Fitting a minibinder to an HTH iclR-type domain

How does a small protein grip a mostly helical surface where oily and aromatic side chains lie among polar and charged ones? Covering nonpolar groups releases water, but covering a polar group costs energy unless it finds a new partner. That is the problem posed by this site on an HTH iclR-type domain-containing protein from Actinomycetes. All structures and binding effects here are computed predictions, not measurements.

Target: MLASTSRSAVLEVLRSRGTALDVDEVAAAVGLHVNTVRGHLEVLVDGGYAVRRSLPPSGPGRPRTVYEATAAPEDGSNYRLLAEVLTHYLASTSAQPAADAVAAGRSWAAPQVDAAPHTRSDGEPTTEREAVAAVVKLLADSGFQPEASADGSRIDLHHCPFRDLAVASPEVVCGAHLGILQGALAQLGAPIAATKLLPLVEPDLCVATLERTPTSSSPTR

Starting binder, 63 residues: PPPSAVELIVRAYRLSGREEEAERTRRRHAGSDARAELSSDAARAIVRLMFEGGRFLRERLRQ

Each candidate makes one or more swaps in the parent sequence, the best binder so far.

Is the effect of A42V on affinity positive, negative or null? Result: positive, by prediction. In the binder's third helix, Ala42 touches only target Tyr89, whereas valine also reaches Leu86 and Leu90. Its two extra methyl groups probably fill out this nonpolar patch. The candidate becomes the parent sequence.

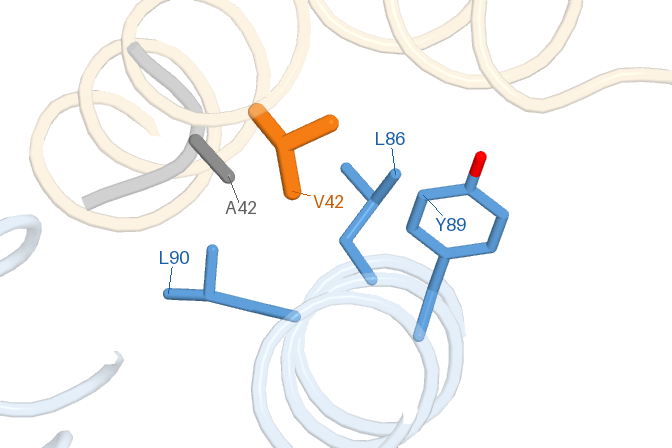
A42V beside target Leu86, Tyr89 and Leu90, with the old side chain gray, the new one orange and target residues blue. These views use one predicted model apiece and draw its polar contacts as dashes; some don't hold up in repeat predictions, and the text doesn't count them.

What would you expect L57I and Q63N together to do to binding? Result: probably nothing, in the model. Binder residue 57, late in the third helix, trades contact with target Asp75 for Gly76. At the binder's tail, Gln63 has no steady partner and asparagine merely grazes target Ser8. Both swaps conserve the chemistry, and neither is kept.

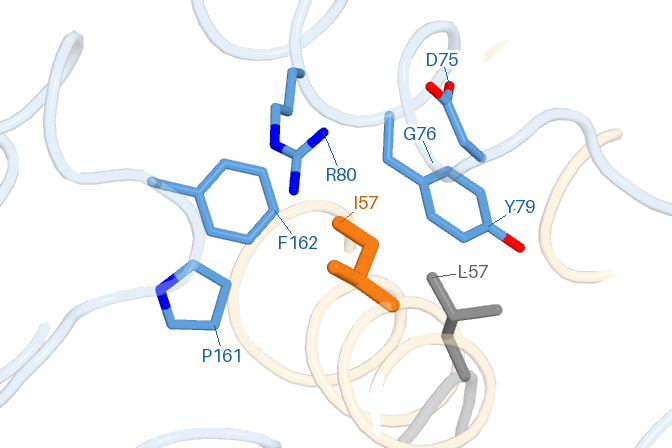
L57I near target Asp75, Gly76 and Tyr79, with the old binder laid onto the new pose.

Is A12S likely to hurt the interaction? Result: no, it is predicted to help. Ala12, in the binder's first helix, brushes target Leu82 and Leu86, and serine brushes only Leu82. Elsewhere the binder gains contacts with target Ala176, Leu165 and Tyr79, but loses a backbone hydrogen bond to Tyr79 and a contact with Trp108. These mixed changes do not clearly explain the gain. Ser12 joins the parent sequence.

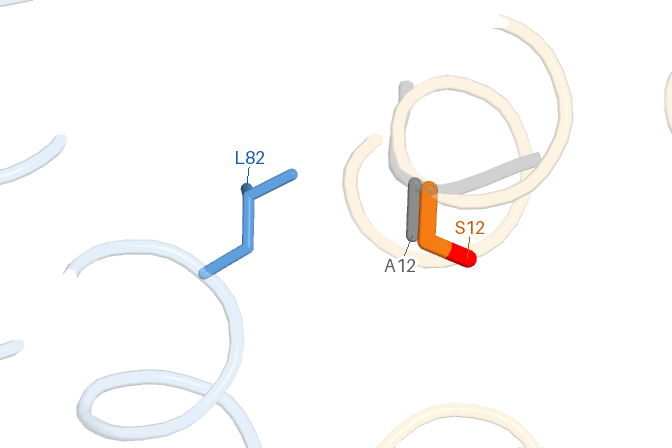
A12S beside target Leu82, with the old binder laid onto the new pose.

If S16L and G54Q were the only differences from the parent sequence, would binding remain the same? Result: no, predicted binding increases. Binder residue 16, in the first helix, has no steady partner either way. In the third helix, Gly54 skims target Ser142, Gly143 and Phe162, while glutamine hydrogen-bonds to Tyr79. Binder Arg60 also gains a salt bridge with target Asp75. The new polar links may help, but neither swap can take the credit alone. Both are carried forward.

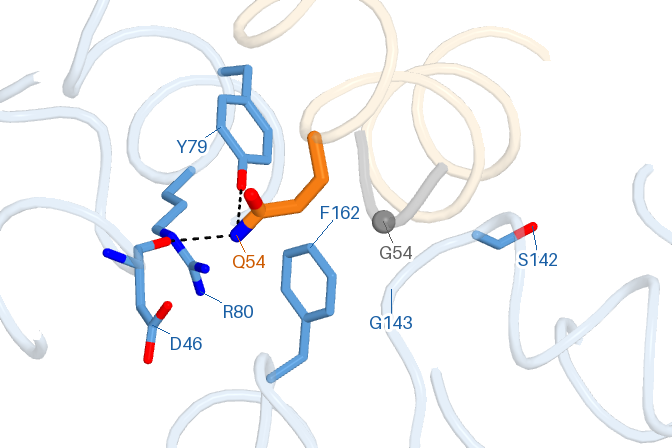
G54Q among target Tyr79, Ser142, Gly143 and Phe162.

Is the combined effect of P2Q and F51M positive, negative or null? Result: essentially null, as modelled. Binder residue 2 makes no lasting target contact in either form. Phe51, in the third helix, nestles among target Trp108, Ser142, Phe144, His177 and Ile180, and methionine keeps all but His177. The parent sequence stays.

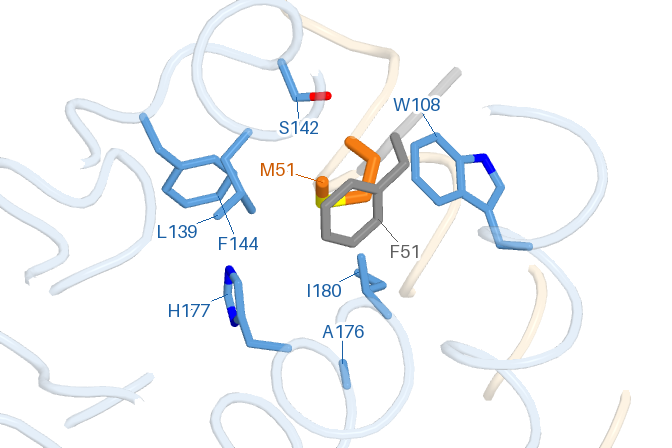
F51M among target Trp108, Ser142, Phe144, His177 and Ile180.

What would you expect I46Y to do to the strength of binding? Result: probably weaken it, the prediction says. Ile46, in the binder's third helix, rests against target Leu86, Thr87, Leu90 and Val172. Tyrosine adds Ala83 and Ala176 but gives up Leu90, and binder Leu8 loses target Leu86. A large ring with a hydroxyl may fit this mostly nonpolar hollow less well than a compact branched chain. Ile46 stays.

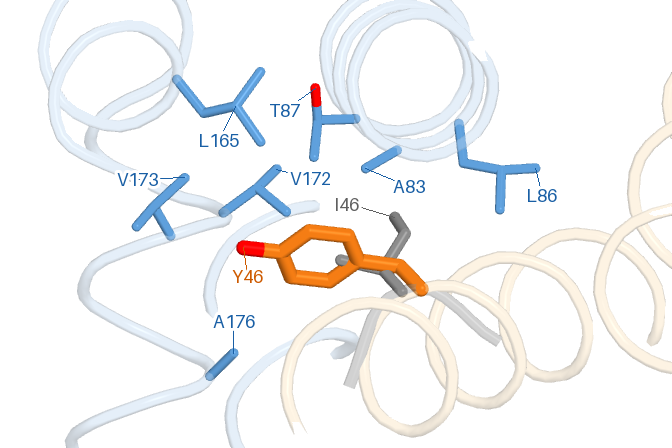
I46Y among target Ala83, Leu86, Thr87, Val172 and Ala176.

Is F51M on its own likely to hurt? Result: no, the modelled interaction stays about the same. Methionine retains target Trp108, Phe144 and Ile180 and the backbone hydrogen bond to Ser142, though packing against Ser142 and His177 lapses. A flexible nonpolar chain can apparently stand in for the ring. With no clear gain, Phe51 remains.

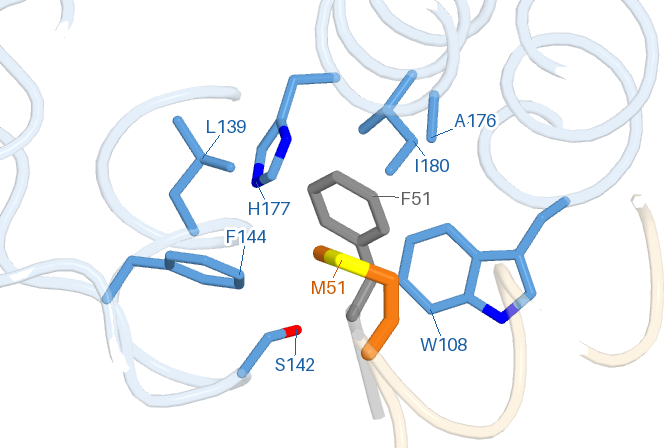
F51M alone, with target Trp108, Ser142, Phe144 and Ile180.

With V42A and Q54L as the only differences, would binding remain the same? Result: no, predicted binding decreases. Binder Ala42 gives up target Leu86 and Leu90. Leu54 cannot make glutamine's hydrogen bond to target Tyr79 and lies against Pro161 and Phe162 instead, while the binder's Arg60 salt bridge disappears. The earlier gain from valine suggests that its removal matters, but the share of each swap is unknown. Neither is kept.

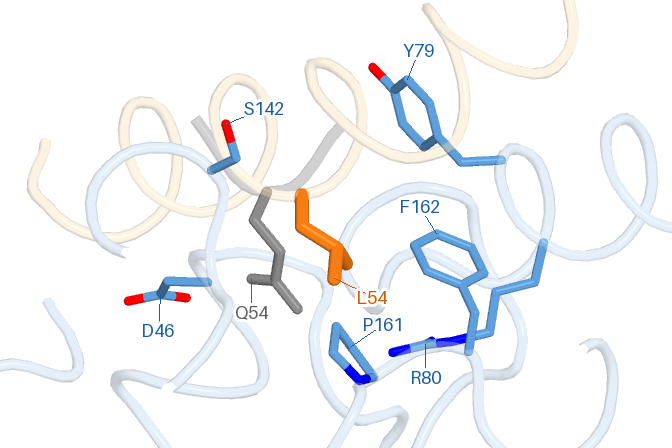
Q54L near target Tyr79, Pro161 and Phe162.

Is the effect of L49R positive, negative or null? Result: strongly negative, by prediction. Leu49, in the binder's third helix, fits against target Tyr79, Leu82 and Ala83. With arginine, the binder cannot be placed reliably, so its new contacts are unknown. Forcing a long, charged chain into this nonpolar spot is a plausible cause. Leu49 stays.

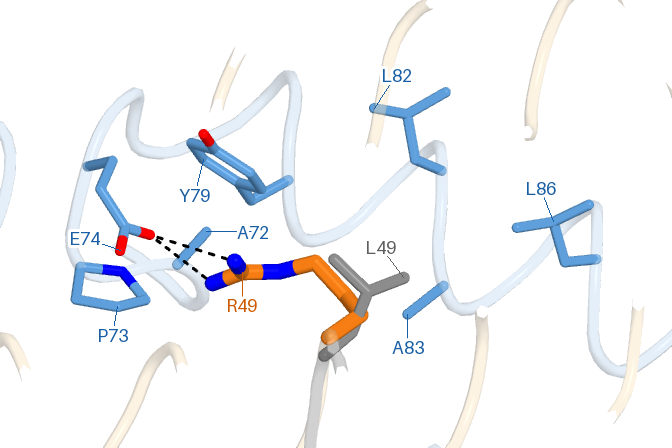
L49R with target Tyr79, Leu82 and Ala83.

What would you expect from P1S together with F51M? Result: probably no change in computed binding. The binder's first residue has no steady partner as proline or serine. Met51 again holds the target neighbors of Phe51 except His177, along with the backbone hydrogen bond, which needs no particular side chain. The parent sequence is unchanged.

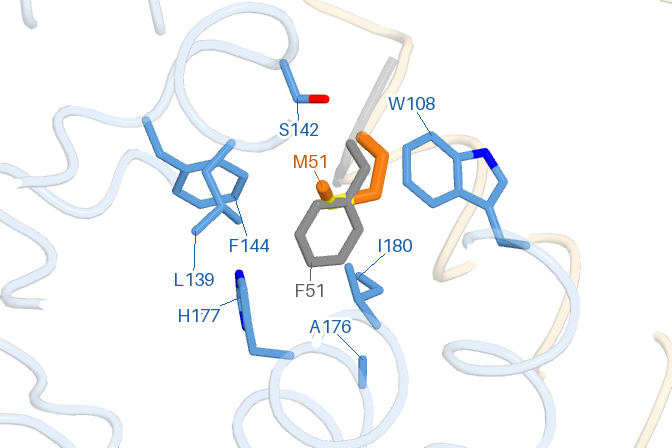
F51M in the candidate carrying P1S, with target Trp108, Ser142, Phe144 and His177.

Is R48H likely to hurt the interaction? Result: no, predicted binding is about the same. Arginine and histidine at this position in the binder's third helix both lean on target Trp108. Either flat group can lie against an indole ring, and arginine's full charge seems dispensable. The swap is not adopted.

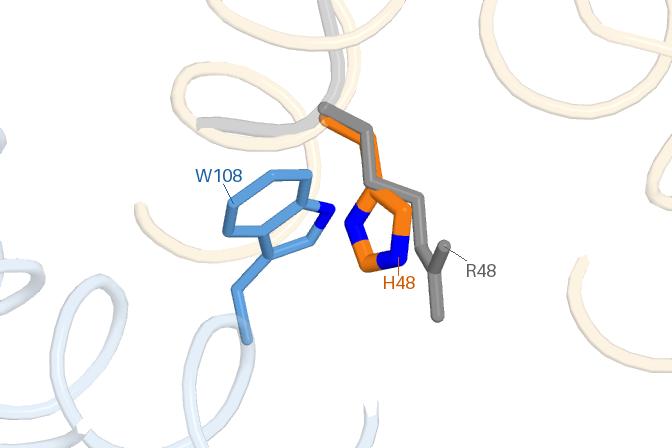
R48H beside target Trp108.

If S39Y were the only difference, would binding remain the same? Result: yes, roughly, in the model. Ser39, early in the binder's third helix, lightly touches target Leu90, Ser94 and Asp100. Tyrosine spreads across Tyr89, Leu90, Thr93 and Ser94 and hydrogen-bonds to the Thr93 backbone. The contacts do not explain why this brings no gain. Ser39 stays.

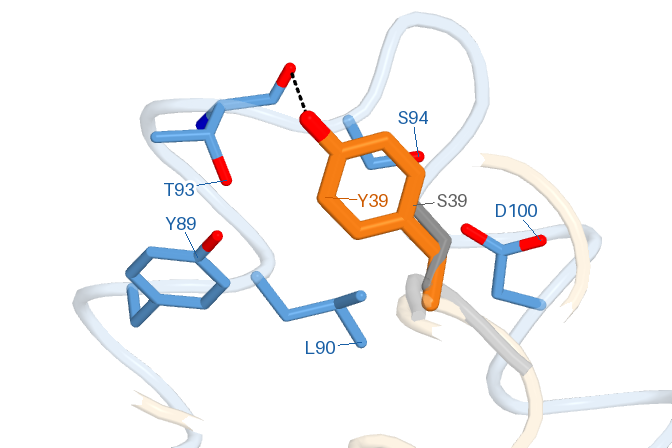
S39Y near target Tyr89, Leu90, Thr93 and Ser94.

Is the effect of L57F positive, negative or null? Result: about null, as predicted. Binder Leu57 now touches target Gly76 and Tyr79, and phenylalanine adds Asp75. Binder Gln54 gains a backbone hydrogen bond with target Tyr79, but the Arg60 salt bridge goes, as does binder Leu61's contact with target Thr70. Gains and losses may cancel, and the parent sequence stands.

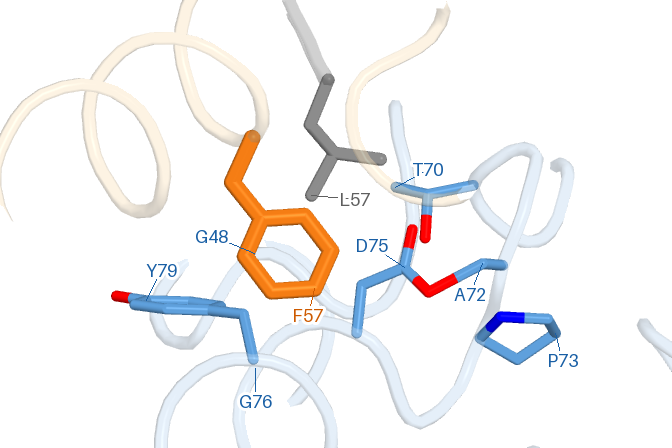
L57F beside target Asp75, Gly76 and Tyr79.

What would you expect L15K to do to binding? Result: probably weaken it, according to the model. Leu15, in the binder's first helix, covers target Asp75, Asn78 and Tyr79. Lysine exchanges that packing for contact with Leu82 and a backbone hydrogen bond with Tyr79, and forms no salt bridge with Asp75. It likely pays for its charge while losing leucine's fit. Leu15 stays.

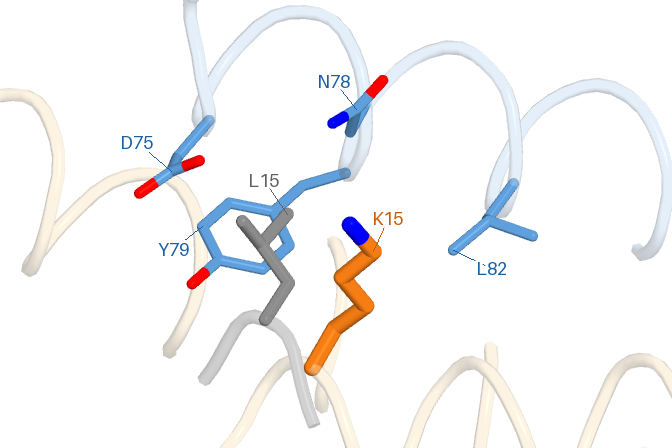
L15K among target Asp75, Asn78, Tyr79 and Leu82.

Is R48I likely to hurt? Result: no, computed binding hardly moves. Isoleucine only grazes target Trp108, where binder Arg48 lies against it, and the Arg60 salt bridge is lost too. Neither contact appears essential. The swap is not kept.

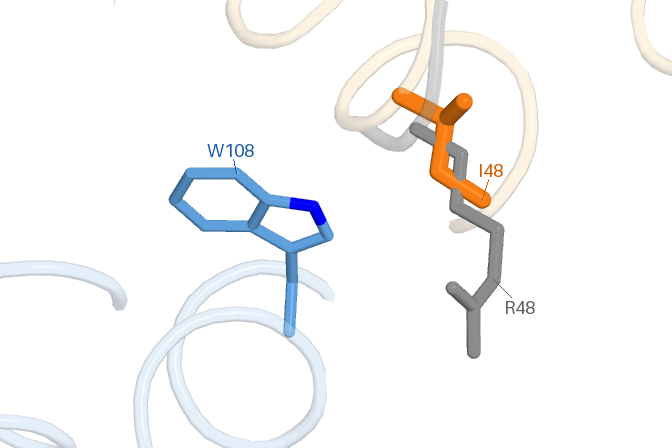
R48I beside target Trp108.

The best design overall carries A12S, S16L, A42V and G54Q. Its predicted binding is far better than the starting binder's, and its interface is modelled with confidence.

Final binder: PPPSAVELIVRSYRLLGREEEAERTRRRHAGSDARAELSSDVARAIVRLMFEGQRFLRERLRQ

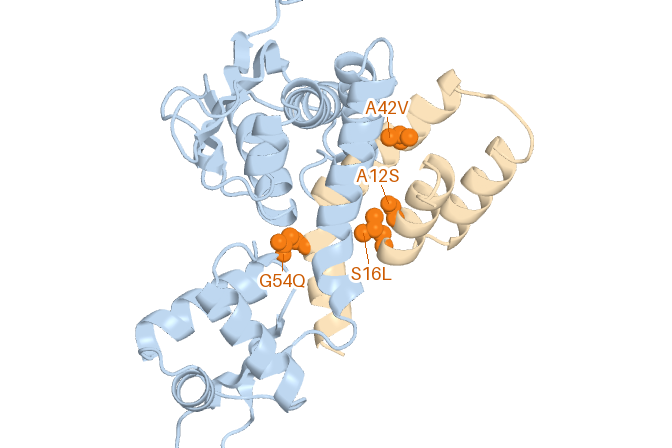
The final complex, with the target pale blue, the binder pale orange and side chains that differ from the start as orange spheres.

So what does this target want? The predictions favor a nonpolar face on the binder's third helix: valine at 42 against target Leu86, Tyr89 and Leu90, isoleucine at 46 against Leu86, Thr87, Leu90 and Val172, and leucine at 49 against Tyr79, Leu82 and Ala83. Binder position 51 takes phenylalanine or methionine among target Trp108, Phe144 and Ile180. In the first helix, they favor leucine at 15 and, for unclear reasons, serine at 12. Binder Gln54 offers target Tyr79 a hydrogen bond, though its benefit is never tested alone.

Binder positions 39, 48 and 57 tolerate the swaps tried, and extra contacts there bring no predicted gain. The predictions argue against tyrosine at 46, lysine at 15, the pairing of alanine at 42 with leucine at 54, and above all arginine at 49.